# Designing an antibody Fv against a flowering-plant cyclin-dependent kinases regulatory subunit

Target: MGQIQYSDKYFDDTFEYRHVVLPPDTAKLLPKNRLLSENEWRAIGVQQSRGWVHYAIHRPEPHIMLFRRTLNYQQPQQQQENHAQNVLAK

Starting binder, numbered sequentially within VH and VL: VH: QVQLVQSGSEVKKPGASVKVSCKASGYSIEDQIFSWVRQAPGQGLEWMGWILRKLGVIKYGNNLQGRVTVTTDTSTATAYMEVRSLTSDDTAVYYCARSLDRTDGGFIAVWGQGTLVTVSS VL: DVVMTQSPLSLPVTLGQPASISCRSSQSHTDDYGSDYLNWFQQRPGQSPRRLIYKVSDRASGVPDRFSGSGSGTTFTLKISRVEAEDVGIYYCMQEDRTTLTFGQGTKVEIK

The predicted pose of the binder on its target:
Amino acid sequence: MGQIQYSDKYFDDTFEYRHVVLPPDTAKLLPKNRLLSENEWRAIGVQQSRGWVHYAIHRPEPHIMLFRRTLNYQQPQQQQENHAQNVLAK
Amino acid sequence: QVQLVQSGSEVKKPGASVKVSCKASGYSIEDQIFSWVRQAPGQGLEWMGWILRKLGVIKYGNNLQGRVTVTTDTSTATAYMEVRSLTSDDTAVYYCARSLDRTDGGFIAVWGQGTLVTVSS
Amino acid sequence: DVVMTQSPLSLPVTLGQPASISCRSSQSHTDDYGSDYLNWFQQRPGQSPRRLIYKVSDRASGVPDRFSGSGSGTTFTLKISRVEAEDVGIYYCMQEDRTTLTFGQGTKVEIK
Repeated sequence: MGQIQYSDKYFDDTFEYRHVVLPPDTAKLLPKNRLLSENEWRAIGVQQSRGWVHYAIHRPEPHIMLFRRTLNYQQPQQQQENHAQNVLAK
Repeated sequence: QVQLVQSGSEVKKPGASVKVSCKASGYSIEDQIFSWVRQAPGQGLEWMGWILRKLGVIKYGNNLQGRVTVTTDTSTATAYMEVRSLTSDDTAVYYCARSLDRTDGGFIAVWGQGTLVTVSS
Repeated sequence: DVVMTQSPLSLPVTLGQPASISCRSSQSHTDDYGSDYLNWFQQRPGQSPRRLIYKVSDRASGVPDRFSGSGSGTTFTLKISRVEAEDVGIYYCMQEDRTTLTFGQGTKVEIK
């Protein structure tokens, strides 16, 4: 079982981001120049909450997978804010 | 709705092999995880393995000691599972199961109807 | 080696009453964000299994809200708030440990 390392999150105006560092035996499973679907990255052993998208390839170090998720993904706080906005809008 | 239709029941002699098919209607199977689970009479569920064709990744359970092979044929949207060197202990209902298109955290979301394999001398 | 232990193995229930099934894993498989990947399946007599709950507490599509899941770490619970006749069957938990799947031994629910 390889040691998969998960970074802290970082943000811009639209997305939250993280990267995942694969050990060598897992990194060998990555296809060249293709992004992985959620089924695919879960199948190699990456486990993280729903909504993360493998959005780019880090070519200098391809064993580092780049993930992002929209900031308005259905988190508890965002769900409460969306519900309040819907009530106010009538 | 995805449906999984498995091949019919089989009777085999010890030492033979069995290959069970599982056809997925209405969808490409390349980016789907297909799992195989068996259930001996009166017993619980035992995971046998899974395959994801698009990435070429396969994982097997420990209990079958290398006697199991899982494959897919994307042209017919069919997953296959083969058990070699059958013994009477392999008598079971064999289920295929699959993930959904967007993984909701599960390898097993939809089940086939099951295929009874009986191994008797 | 992960072992999933269900309790009880046999659960006689009264229609309209609540029922509770426990599942305990020998190892915690909580991810970096505190998430667990425990599933519950229902197998009615003579039928294939169907998924009820995934990721501890999320109901699968078409599953009535009388079914709920809870728990964390090594201990998980499936509850049926009001048992109906159609709930007879065997219930299995299943832990996803990265890419390895492990079933509990099953809990048979039957009407008294």

All structures and binding outcomes here are computed from models of the complex, not measured.

## The CDR-H2 loop

VH L55 rests against target P31, E40 and I44. What does the swap VH L55V do?

Prediction: It is predicted to be harmful, and the starting design remains the incumbent. The mutant has no reliable pose. Valine may be too short to reach this largely nonpolar patch.

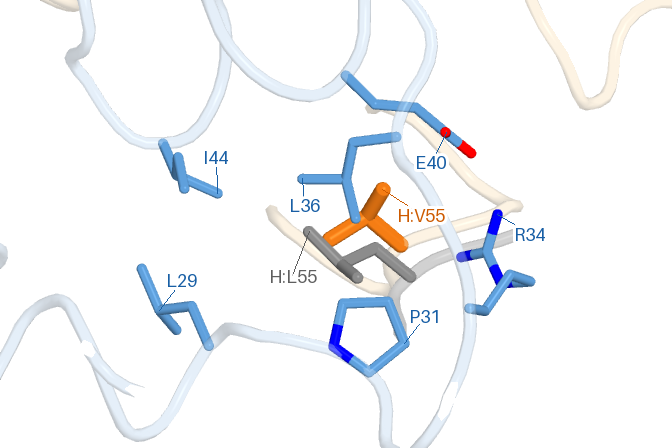
VH L55V near target P31, E40 and I44, with the old side chain gray, the new one orange and target residues blue. Only one of the repeated predictions is pictured each time, with dashes for its possible hydrogen bonds; the description keeps to bonds found in a majority of the models.

## The loops facing target E38, R42 and Q47

VH R102 has no stable contact, VH T103 touches target E38, and VL Y37 lies against target Q47 while hydrogen-bonding to the Q48 backbone. How does VH R102E/T103D with VL Y37H fare?

Prediction: This mutant is predicted to be highly advantageous and becomes the incumbent. The pose shifts, and target R42 gains a backbone hydrogen bond from VH G105, a salt bridge with VL E96, and packing from VH F107 and VL H37. This likely outweighs placing VH D103 near the like-charged target E38, though no single swap can be credited.

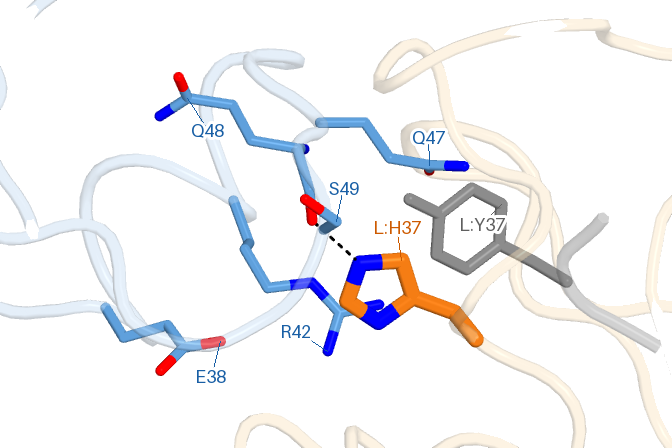
VL Y37H beside target R42, Q47 and Q48.

The backbone of VL G34 hydrogen-bonds to target Q47. What follows from VL G34D?

Prediction: The swap is predicted to be harmless, with no clear gain, so the incumbent stays. The aspartate meets target Q48 and S49. New CDR-H3 hydrogen bonds to target S37 and N39 may offset the bonds lost at R42.

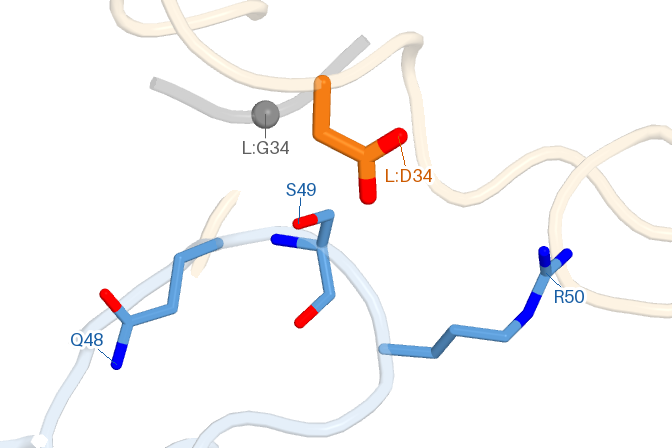
VL G34D near target Q48, S49 and R50, with the old binder overlaid on the new pose.

VH K54 sits near the like-charged target R34. VL Y33 touches target Y6, and both it and VL R98 bond to target Q47 through their backbones. What of VH K54V with VL Y33F/R98K?

Prediction: The combination is predicted to be very damaging. No dependable pose emerges, so blame cannot be divided among the swaps.

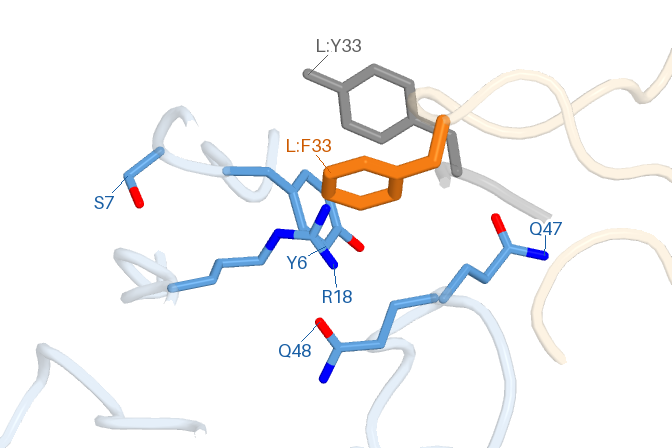
VL Y33F near target Y6, Q47 and Q48.

VH D103 lies near target E38, the VH G105 backbone bonds to target R42, and VL H37 contacts target R42, Q47 and Q48. How does VH D103S/G105S with VL H37Y compare?

Prediction: It is predicted to be severely harmful, and its placement is uncertain. Losing glycine could restrict the backbone shape that reaches target R42, but that swap is not isolated.

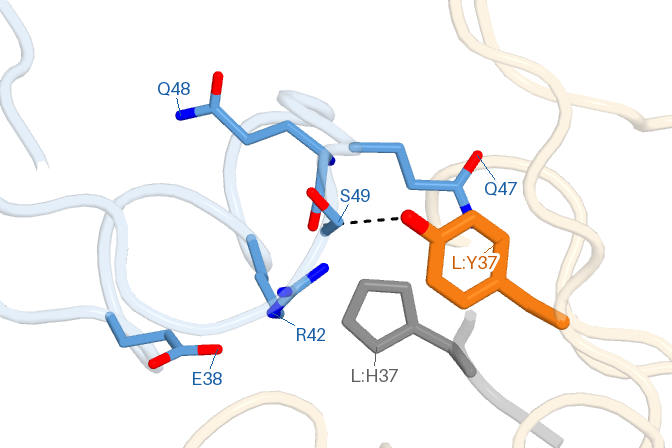
VL H37Y alongside target R42, Q47 and Q48.

VH S99 hydrogen-bonds to target N39, VL D58 forms a salt bridge with target R50, and VL H37 lies against target R42 and Q47. What about VH S99L with VL H37Y/D58E?

Prediction: These swaps are predicted to be strongly damaging, leaving no trustworthy pose. Leucine lacks serine's hydrogen-bonding hydroxyl, and the longer glutamate may misplace the salt bridge. Either could contribute.

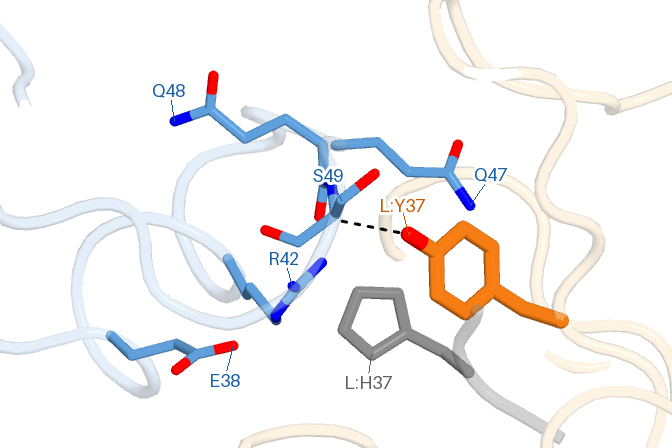
VL H37Y with target E38, R42 and Q47.

## Around target R34, E38 and E40

VH K54 holds a positive charge close to target R34. What happens with VH K54F alone?

Prediction: Removing the charge this way is predicted to be very harmful. The model finds no convincing pose. The apparent repulsion does not explain this, though a flexible, polar side chain may suit a spot that also lies near target E40.

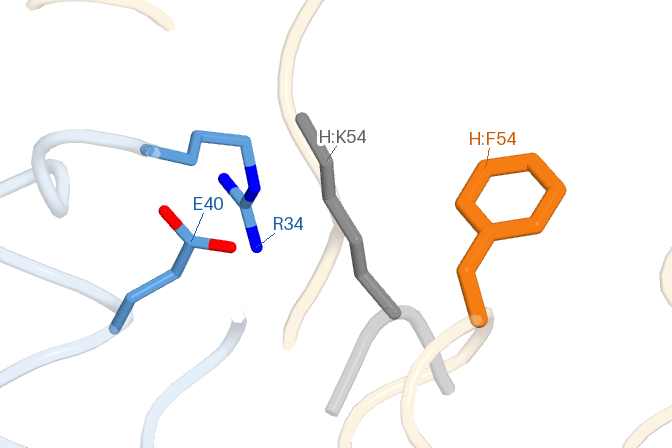
VH K54F near target R34 and E40, with the mutant overlaid on the earlier pose.

VH D103 neighbors another acid, target E38. What does the longer side chain of VH D103E do?

Prediction: Though chemically modest, the swap is predicted to be highly damaging. The glutamate's backbone bonds to target R50, while VH G105, VH F107 and VL E96 all lose target R42. The extra length probably disturbs how the loop sits.

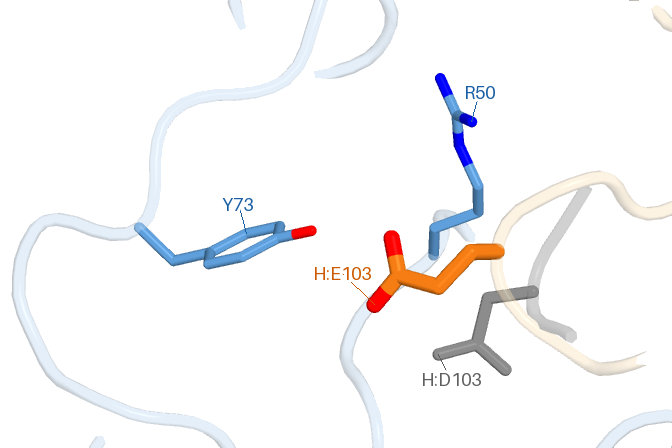
VH D103E near target R50 and Y73, with the old binder overlaid on the new pose.

VH I33 touches target N39, VH L52 covers target E40 and A43, and VH L55 meets target P31 and E40. How does VH I33A/L52Y/L55F fare?

Prediction: The mutant is predicted to be severely harmful and cannot be placed reliably. Shrinking one side chain while enlarging two may spoil the fit against the target helix.

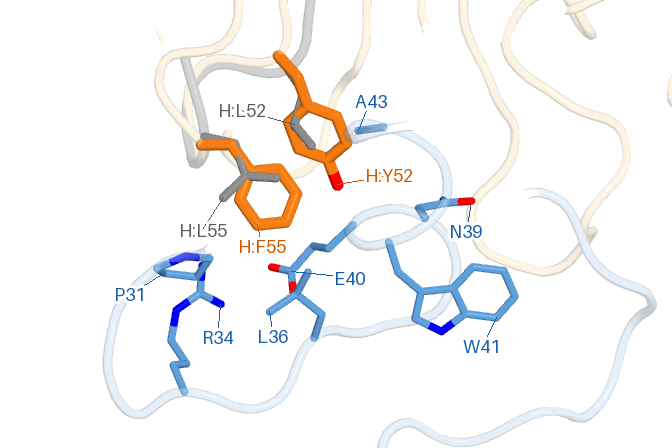
VH L52Y/L55F facing target P31, E40 and A43.

## CDR-L1 and CDR-H2

VH R53 has no lasting contact, the VL G34 backbone bonds to target Q47, and VL H37 contacts target R42, Q47 and Q48. What results from VH R53E with VL G34D/H37Y?

Prediction: Together they are predicted to be helpful, and this mutant takes over as incumbent. The restored tyrosine keeps histidine's contacts and adds packing on target Q48, so histidine is not essential here. VL D34 only grazes target S49, and VH E53 makes no steady contact. The larger ring or the added negative charge may account for the gain.

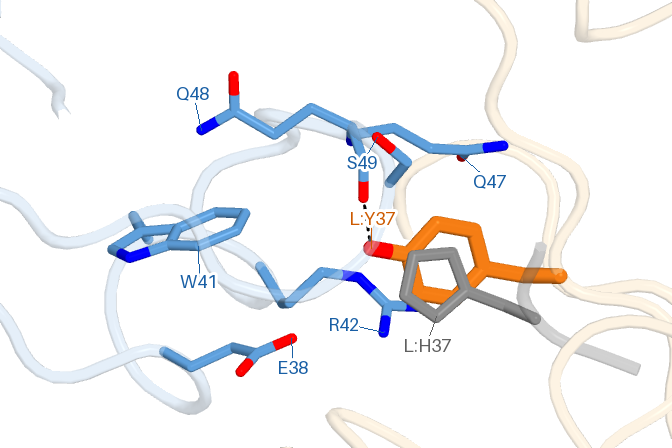
VL H37Y next to target R42, Q47 and Q48.

VL D31 makes no persistent contact with the target. Does VL D31E matter?

Prediction: It is predicted to be advantageous and is carried forward. The glutamate makes no steady contact either, and VL Y37 stops packing on target Q48. The contacts do not explain the improvement.

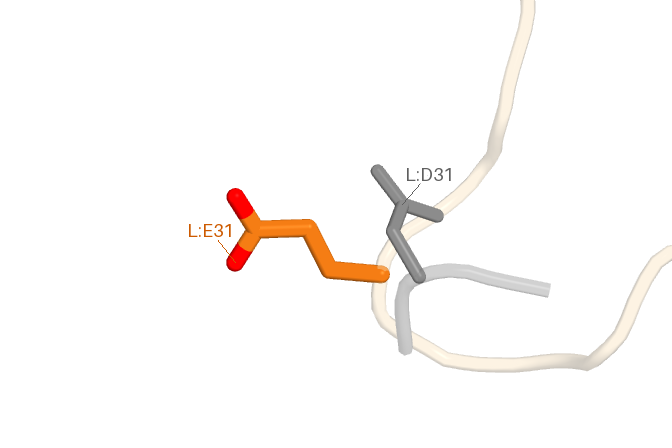
VL D31E, with no target residue close enough to be drawn.

VH V57 only brushes target L29 and A43. What is the effect of VH V57W?

Prediction: Tryptophan is predicted to be strongly damaging. It presses against target L29, E40, A43 and I44, while VH D103 loses a backbone hydrogen bond to target E38. The bulky ring may gain local contact at the expense of the wider fit.

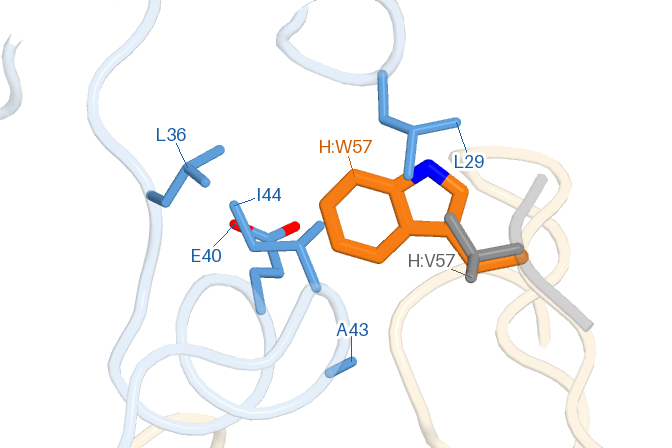
VH V57W against target L29, E40, A43 and I44.

VH L55 lies on target P31 and E40, VH D104 skims target E38, and VL Y33 rests on target Q47. What comes of VH L55G/D104T with VL Y33V?

Prediction: This set is predicted to be very harmful, with no credible pose. It plausibly strips packing from both chains at once.

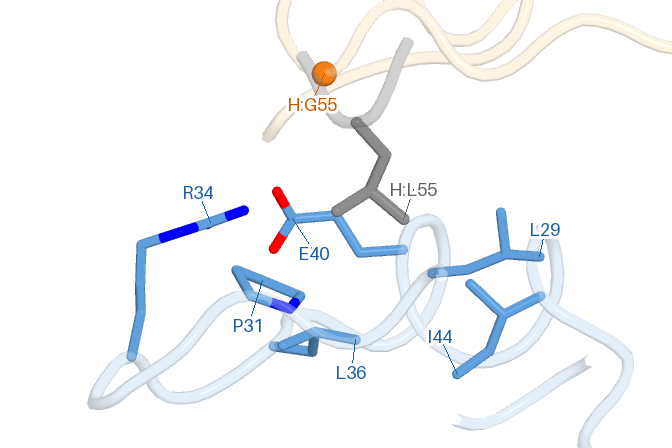
VH L55G near target P31, E40 and I44.

## CDR-H3 and the edge of CDR-H2

VH D103 bonds through its backbone to target E38, VH F107 lies against target R42, and VL D32 grazes target Y6. How does VH D103Y/F107I with VL D32Y compare?

Prediction: It is predicted to be highly damaging. VH Y103 contacts target E38, N39 and R42, VL Y32 reaches target Q47, and VL D34 gains a salt bridge to target K9. However, VH I107 loses target R42 and VL T99 leaves target A43. The new contacts may be poor substitutes for an aromatic ring against arginine.

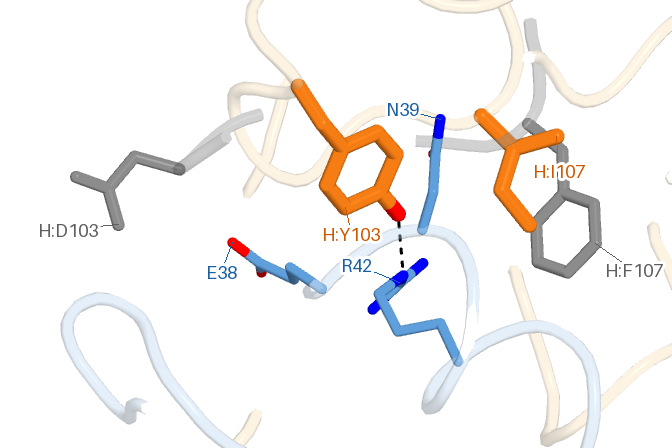
VH D103Y/F107I near target E38, N39 and R42, with the old binder overlaid on the new pose.

VH K54 is near target R34, VH E102 brushes target E38, and VL T100 has no stable contact. What of VH K54Y/E102S with VL T100P?

Prediction: The mutant is predicted to be harmful. The tyrosine packs against and hydrogen-bonds to target R34, but the pose shifts. VH S99 and VH L100 lose their bonds to target N39, and VH L52 leaves target A43. New contacts from VH G105 and VH F107 to target N39 apparently fail to compensate.

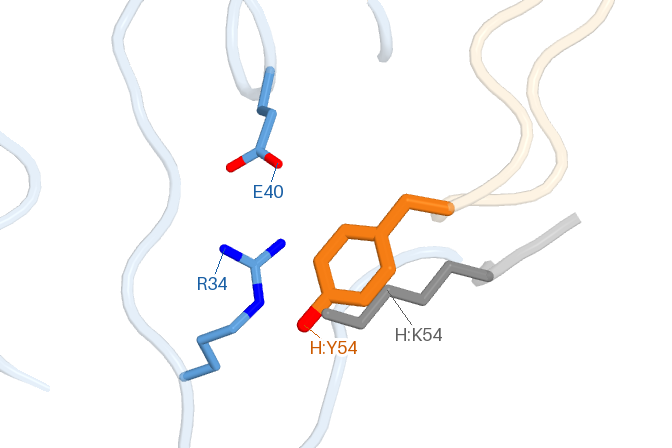
VH K54Y beside target R34 and E40.

VH L55 touches target P31 and E40. What does VH L55F do on its own?

Prediction: The swap is predicted to be damaging. The ring adds contacts with target L29, L36 and I44, but VH L52 loses target A43. Since valine also fares worse, this position probably prefers leucine's size and shape.

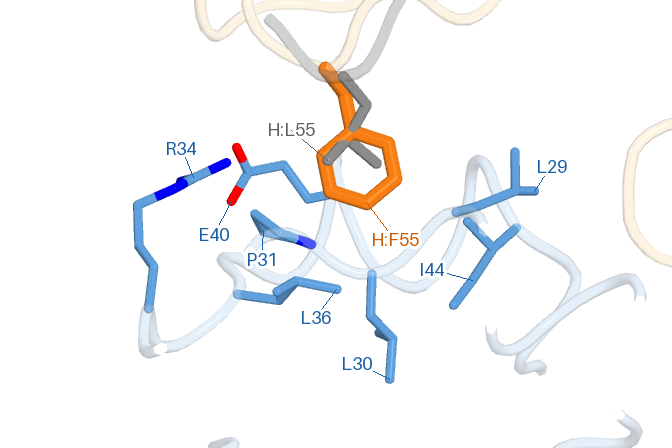
VH L55F among target L29, P31, L36, E40 and I44.

## The whole interface

The best design carries VH R53E/R102E/T103D and VL D31E/G34D, and is predicted to bind far better than the start, with a confidently modeled interface.

Final sequence: VH: QVQLVQSGSEVKKPGASVKVSCKASGYSIEDQIFSWVRQAPGQGLEWMGWILEKLGVIKYGNNLQGRVTVTTDTSTATAYMEVRSLTSDDTAVYYCARSLDEDDGGFIAVWGQGTLVTVSS VL: DVVMTQSPLSLPVTLGQPASISCRSSQSHTEDYDSDYLNWFQQRPGQSPRRLIYKVSDRASGVPDRFSGSGSGTTFTLKISRVEAEDVGIYYCMQEDRTTLTFGQGTKVEIK

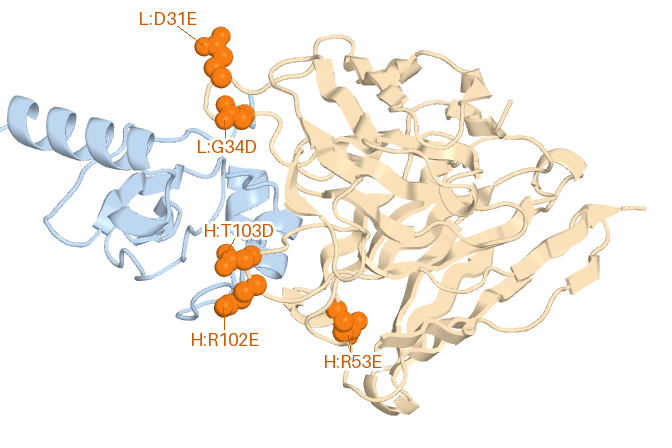
The final complex, with the target pale blue, the binder pale orange and side chains that differ from the start as orange spheres.

The predictions favor surrounding target R42 with aromatic rings at VH F107 and VL Y37, an acid at VL E96, and the backbones of VH G105 and VL R98. Target N39 takes hydrogen bonds from the small, polar VH S99 and the backbones of VH D31 and VH L100. VL Y33 and VL Y37 cover target Q47, while VL K55 and VL D58 pair with target E38 and R50.

On the patch spanning target P31, E40 and A43, the models prefer moderate aliphatic side chains: leucines at VH 52 and 55, with valine at VH 57. They also favor keeping VH K54 and VH D103 despite nearby like charges. Every retained swap introduces or preserves an acid, though charge alone is not shown to be the cause.

The predictions argue against shortening VH L55, lengthening VH D103, or placing aromatic rings at VH 54, 55 or 57. Extra local contacts repeatedly fare worse when they cost the existing hold on target E38, N39, R42 or A43.